Scientist: The target is an HTH hxlR-type domain-containing protein from Kibdelosporangium sp. MJ126-NF4: MTGWSLPHQQAVSEAVNLLKGKWTLPVLAALALGERQNKDILTSINSHIASTDGDSNALSHRVLTDTLQRATEDGLIERNAEHGTFGAVRYRLTTKGRSLLRAIFPLAKWGLQYYGPS

The starting design is a 63-residue minibinder: SMTVRERIREIMRYAGEQADEIEARLEEAESDEELEEADDAMIRFMAQQMLASLRILNEEGLL

Predicted complex (target, then binder):
Amino acid sequence: MTGWSLPHQQAVSEAVNLLKGKWTLPVLAALALGERQNKDILTSINSHIASTDGDSNALSHRVLTDTLQRATEDGLIERNAEHGTFGAVRYRLTTKGRSLLRAIFPLAKWGLQYYGPS
Amino acid sequence: SMTVRERIREIMRYAGEQADEIEARLEEAESDEELEEADDAMIRFMAQQMLASLRILNEEGLL
Repeated sequence: MTGWSLPHQQAVSEAVNLLKGKWTLPVLAALALGERQNKDILTSINSHIASTDGDSNALSHRVLTDTLQRATEDGLIERNAEHGTFGAVRYRLTTKGRSLLRAIFPLAKWGLQYYGPS
Repeated sequence: SMTVRERIREIMRYAGEQADEIEARLEEAESDEELEEADDAMIRFMAQQMLASLRILNEEGLL
């Protein structure tokens, strides 16, 4: 059998691993709407939660930093620090990151079929 | 007030309508510019859906 093979299963597993992590997709989503500094990513995500101050469900700076590190290592986003500029580290989606979001679109439609309105 | 199920259902209905519109734009695009615009709309749609769901999940203790 050469259709569905071990390389196909491994590729799917690799792709799924890119999406693990509570905050990976929200971070990619925030950056899909524009290139952002760390603080702006945090503010954007937490404003959508619309929760009270000190809510333990809000994204912390430490967790965001870990998430950004991992997403950068996975090639989904890139970190751009201007030489000689302090505090101006910006993040943006890479081509790989944008294509990952694009690849999820059919999955979202699949989910609507099984979990959508009736 | 609205239940969690009712709020999720409304969000998913709107998402389905937007997804259908985006698919139609992709299918009807005849230039590179039209394809790029539809692709960008797809990416923004996914982003908006992901972020919009956070409020509901948090309010229901699921986040």

Where do they meet?

Colleague: The binder's first helix lies against target F105, K109, L112 and P117. Its second runs from target R98, L101 and R102 across L25 and A29 to H48 and I49, and its tail reaches target K22 and W23. All structures and binding effects here are computed, not measured.

Scientist: With that design as the parent sequence, what comes of I to F at position 43 and A to Y at position 52?

Colleague: The variant is predicted to bind worse and is not kept. In the second helix, binder I43 nestles against target R98, L101 and R102, while binder A52 only grazes target H48. A rigid ring may fit poorly at 43, but the variant cannot be placed reliably, and either mutation could be responsible.

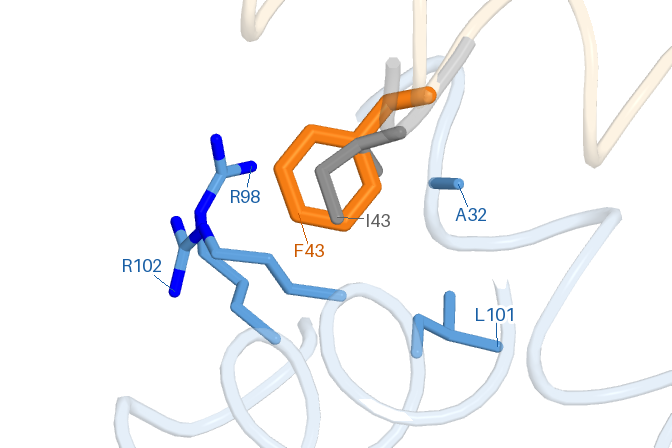
I to F at position 43, with the old side chain gray, the new one orange, and target A32, R98, L101 and R102 blue. Throughout, dashed lines are the polar contacts of just the one model drawn; the text counts only contacts that most of the models share.

Scientist: How about E to D at position 23 with M to Y at position 46?

Colleague: Predicted affinity is about the same, so the parent sequence stays. Binder D23 preserves the salt bridge to target K109. Tyrosine keeps methionine's contact with target F105 but loses I104 and A108. Binder Q48 gains target L33, while packing around target F105 and K109 thins elsewhere.

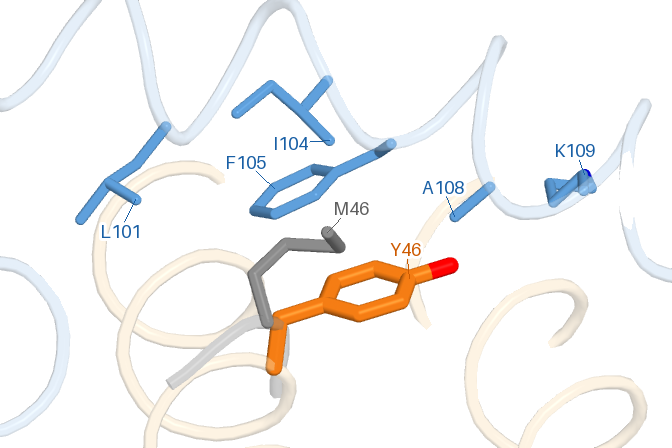
M to Y at position 46, beside target I104, F105 and A108.

Scientist: And M to L at position 42 with N to Q at position 58?

Colleague: Predicted binding hardly changes, and neither is kept. Leucine covers target R102 and F105 as methionine does. Glutamine still hydrogen-bonds to target D55 and exchanges a bond to target N57 for one to the A50 backbone, plausibly an even trade.

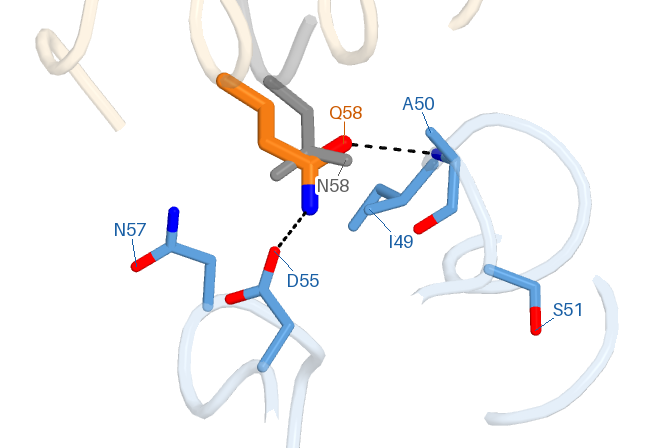
N to Q at position 58, with target I49, A50, D55 and N57.

Scientist: What happens with I to V at position 22 and M to V at position 46?

Colleague: Predicted affinity increases, and both enter the parent sequence. The valines, one on each helix, still touch target F105. Binder V46 also keeps target I104 but gives up A108; binder A47 loses target L33, and binder M50 loses target A29. These losses don't explain the gain. Perhaps compact valine has less flexibility to surrender on binding.

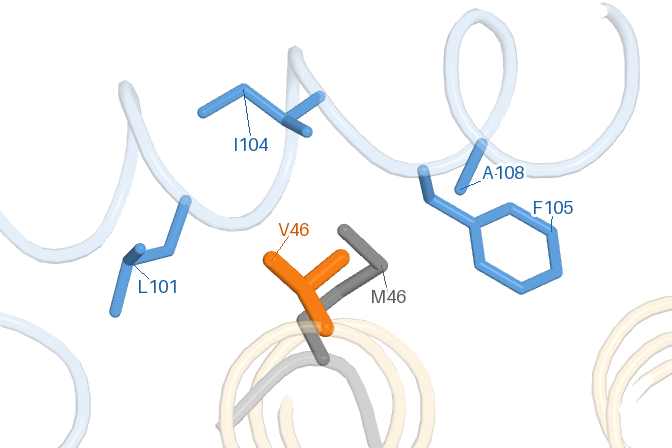
M to V at position 46, near target I104, F105 and A108.

Scientist: From there, what about M to W at position 42 and R to M at position 44?

Colleague: That pair is predicted to bind worse and is dropped. Binder M42 lies against target R102 and F105, and binder R44 against target L33. Tryptophan may be too bulky there, though the variant has no dependable structure to show it.

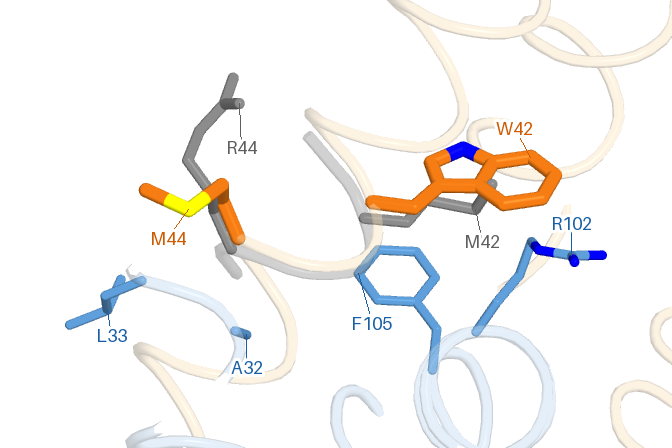
M to W at position 42 and R to M at position 44, with target L33, R102 and F105.

Scientist: This step has R to I at position 55 and L to W at position 63. How does it fare?

Colleague: Predicted affinity decreases, so neither stays. Binder I55 retains the backbone hydrogen bond to target H48 and adds packing there. At the tail, tryptophan holds target K22 and W23 but trades I49 for P26. Leucine may suit that corner better, or beta-branched isoleucine may unsettle the helix.

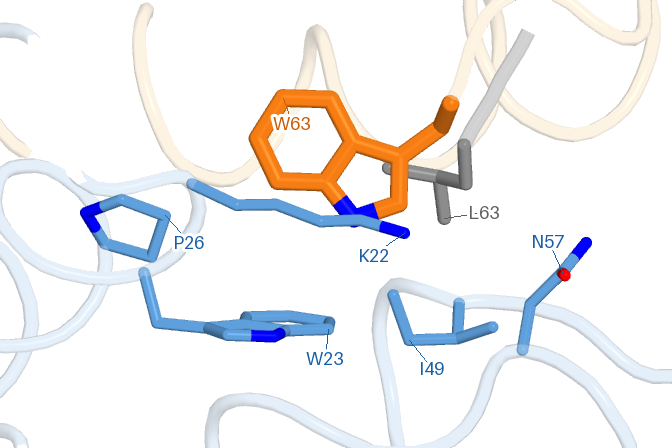
L to W at position 63, among target K22, W23, P26 and I49.

Scientist: What of A to I at position 47 with M to W at position 50?

Colleague: The design is predicted to bind far worse and is discarded. Binder A47 faces target A29, and binder M50 meets target L25. Enlarging both could push the helices of the two proteins apart, but the resulting arrangement is uncertain.

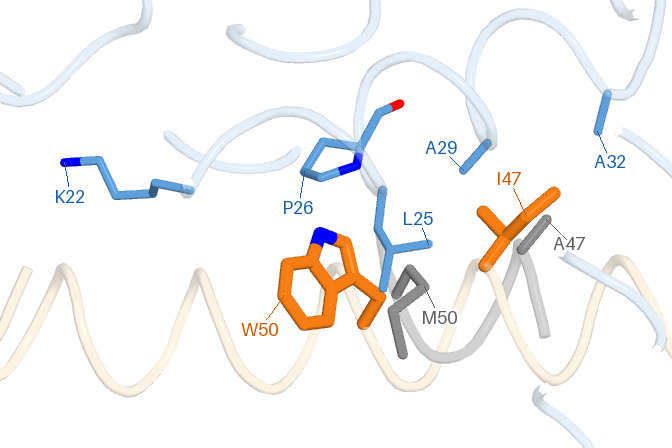
A to I at position 47 and M to W at position 50, opposite target L25, P26 and A29.

Scientist: And A to E at position 19 with D to N at position 39?

Colleague: Predicted affinity decreases, leaving the parent sequence unchanged. In the first helix, glutamate gains a salt bridge to target K109 but loses alanine's contact with target F105. Neutral binder N39 forfeits the salt bridge to target R102 and most of that contact. The losses may outweigh the gains, which include binder M50 reaching target A29.

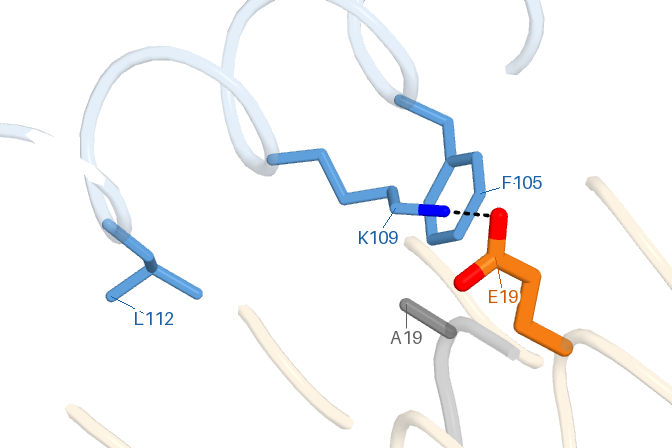
A to E at position 19, with target F105, K109 and L112.

Scientist: What follows from L to T at position 51 and R to Y at position 55?

Colleague: Predicted affinity decreases sharply, and both are left behind. Binder L51 spans target A29 and H48, while binder R55 bonds to that histidine backbone to backbone. Small, polar threonine probably covers the patch poorly, although no trustworthy placement emerges and tyrosine may contribute.

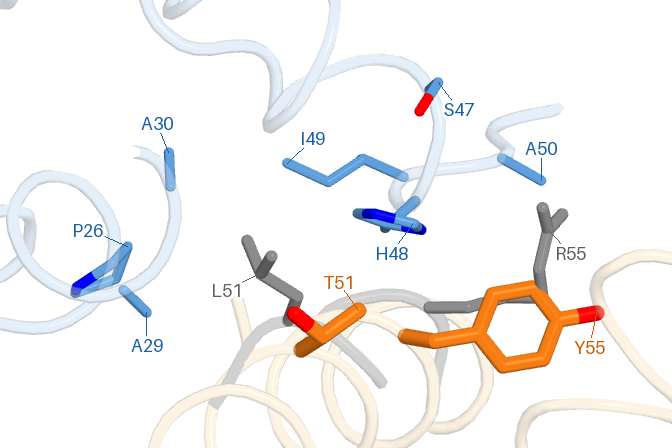
L to T at position 51 and R to Y at position 55, near target A29, H48 and I49.

Scientist: What does I to D at position 43 do alone?

Colleague: It is predicted to bind far worse, so isoleucine stays. Target R98 and R102 might seem to invite an acid, but arginine also has a hydrocarbon stem, and target L101 is nonpolar. The likely cost is replacing hydrophobic packing with a partly buried charge; the variant's own contacts are unresolved.

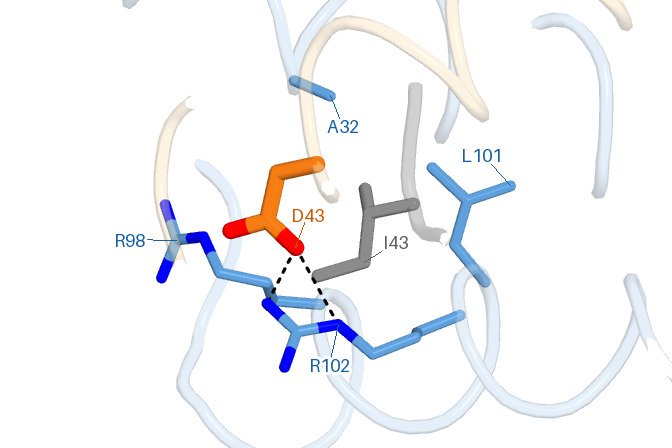
I to D at position 43, beside target R98, L101 and R102.

Scientist: How about R to Q at position 13 with N to Q at position 58?

Colleague: This pair is predicted to bind worse and isn't retained. Either residue at 13 merely brushes target P117. At 58, hydrogen bonds to target N57 and the I49 backbone give way to one with the A50 backbone. That mutation also appears in an earlier, neutral step, so the cause could be the changed context or the loss of binder R13.

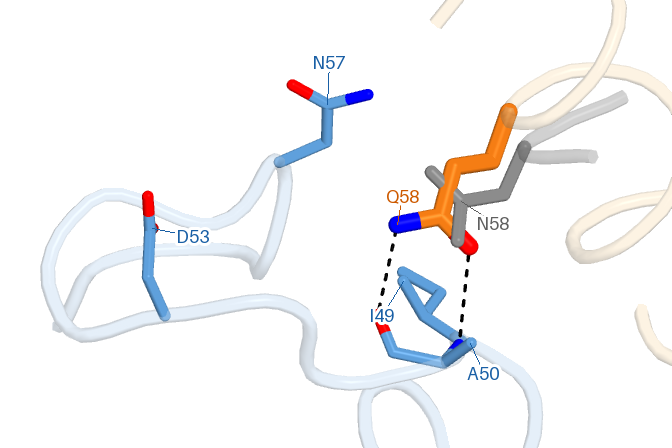
N to Q at position 58, alongside target I49, A50 and N57.

Scientist: And G to F at position 16 with I to E at position 43?

Colleague: A large decrease in predicted affinity rules them out. Binder G16 scarcely reaches target L112, and where the variant sits is unclear. Glutamate plausibly suits the surface around target L101 as poorly as aspartate does, though the added ring could also interfere.

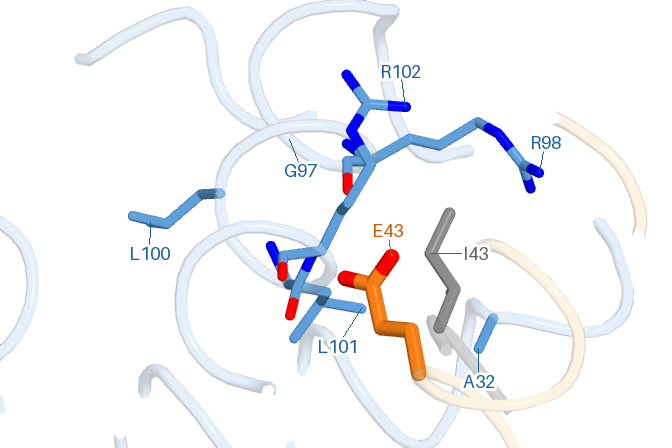
I to E at position 43, overlaid on the parent sequence's pose, with target R98, L101 and R102.

Scientist: What about E to Q at position 23 and D to E at position 39?

Colleague: The result is predicted to bind better and becomes the parent sequence. Binder Q23 only skims target F105 and K109, and binder E39 rests on target R102. The salt bridges at both positions disappear, as does binder L63's packing against target K22. The contacts don't account for the improvement, though exposed salt bridges often contribute little because water competes for the charges.

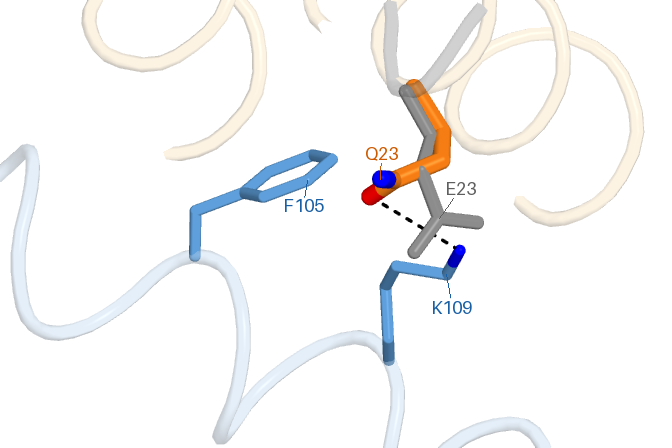
E to Q at position 23, near target F105 and K109.

Scientist: What does M to A at position 42 do alone?

Colleague: Predicted affinity increases, and alanine is carried forward. It keeps target F105 and releases R102, while binder L26, on the first helix, now touches both. Binder R9 also picks up target P117. Removing the long methionine seems to let the first helix settle against the target.

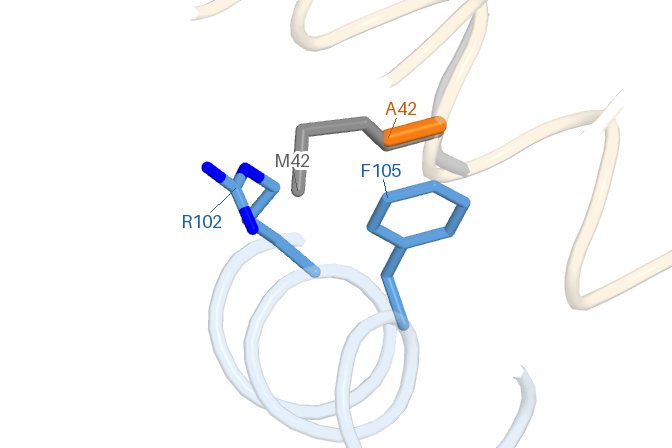
M to A at position 42, beside target R102 and F105.

Scientist: And D to Y at position 40 with F to I at position 45?

Colleague: That variant is predicted to bind worse and is set aside. Tyrosine gives up the salt bridge to target R98 and finds no lasting partner. Isoleucine still meets target F105, while binder M12 loses target G116. The missing bridge may matter, but so may the loss of aromatic packing at 45.

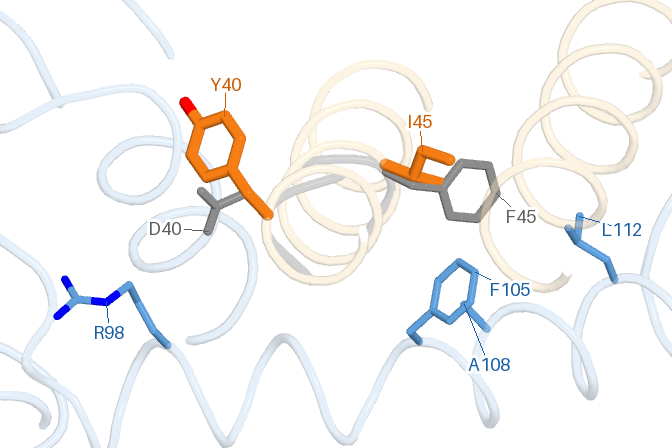
D to Y at position 40 and F to I at position 45, with target R98 and F105.

Scientist: What happens with L to E at position 51 by itself?

Colleague: Predicted affinity decreases steeply, so the parent sequence keeps leucine. On the second helix, binder L51 rests against target A29 and H48. Glutamate holds only the histidine, and nearby binder L54 loses target I49. A charge probably sits badly on this largely nonpolar patch, which fits the earlier step with polar threonine at the same position.

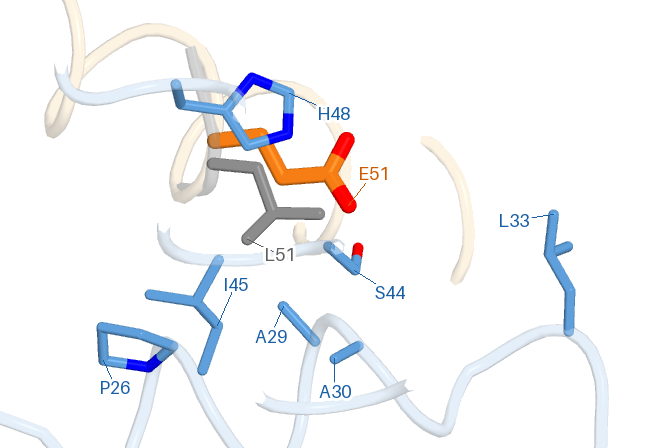
L to E at position 51, with target P26, A29, L33 and H48.

Scientist: Which design is best overall?

Colleague: The one carrying V22, Q23, E39, A42 and V46: SMTVRERIREIMRYAGEQADEVQARLEEAESDEELEEAEDAAIRFVAQQMLASLRILNEEGLL

It is predicted to bind far better than the starting design, with moderate confidence in the modelled interface.

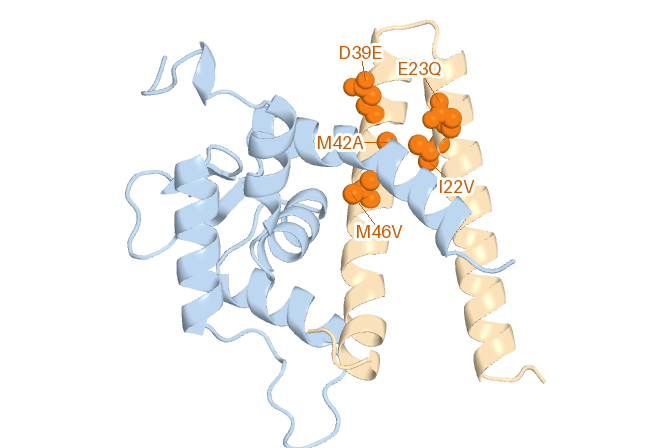
The whole final complex, with the target pale blue, the binder pale orange and side chains that differ from the start as orange spheres.

Scientist: So what does this target want from a binder?

Colleague: The predictions favor a closely fitting hydrophobic face. Binder I43 against target R98, L101 and R102 is central, as is binder L51 against target A29 and H48, and the face continues through binder A47, M50 and L54 to L63. Around target F105 they favor compact nonpolar side chains, with binder A19, V22, A42 and V46 beside the larger L26 and F45. Salt bridges from binder D20 to target K109 and from binder D40 to target R98 remain, while those at binder positions 23 and 39 appear dispensable.

Above all, the predictions favor keeping acids out of binder positions 43 and 51. They also lean against extra bulk at 42, 43, 47 and 50, though that evidence comes from paired mutations.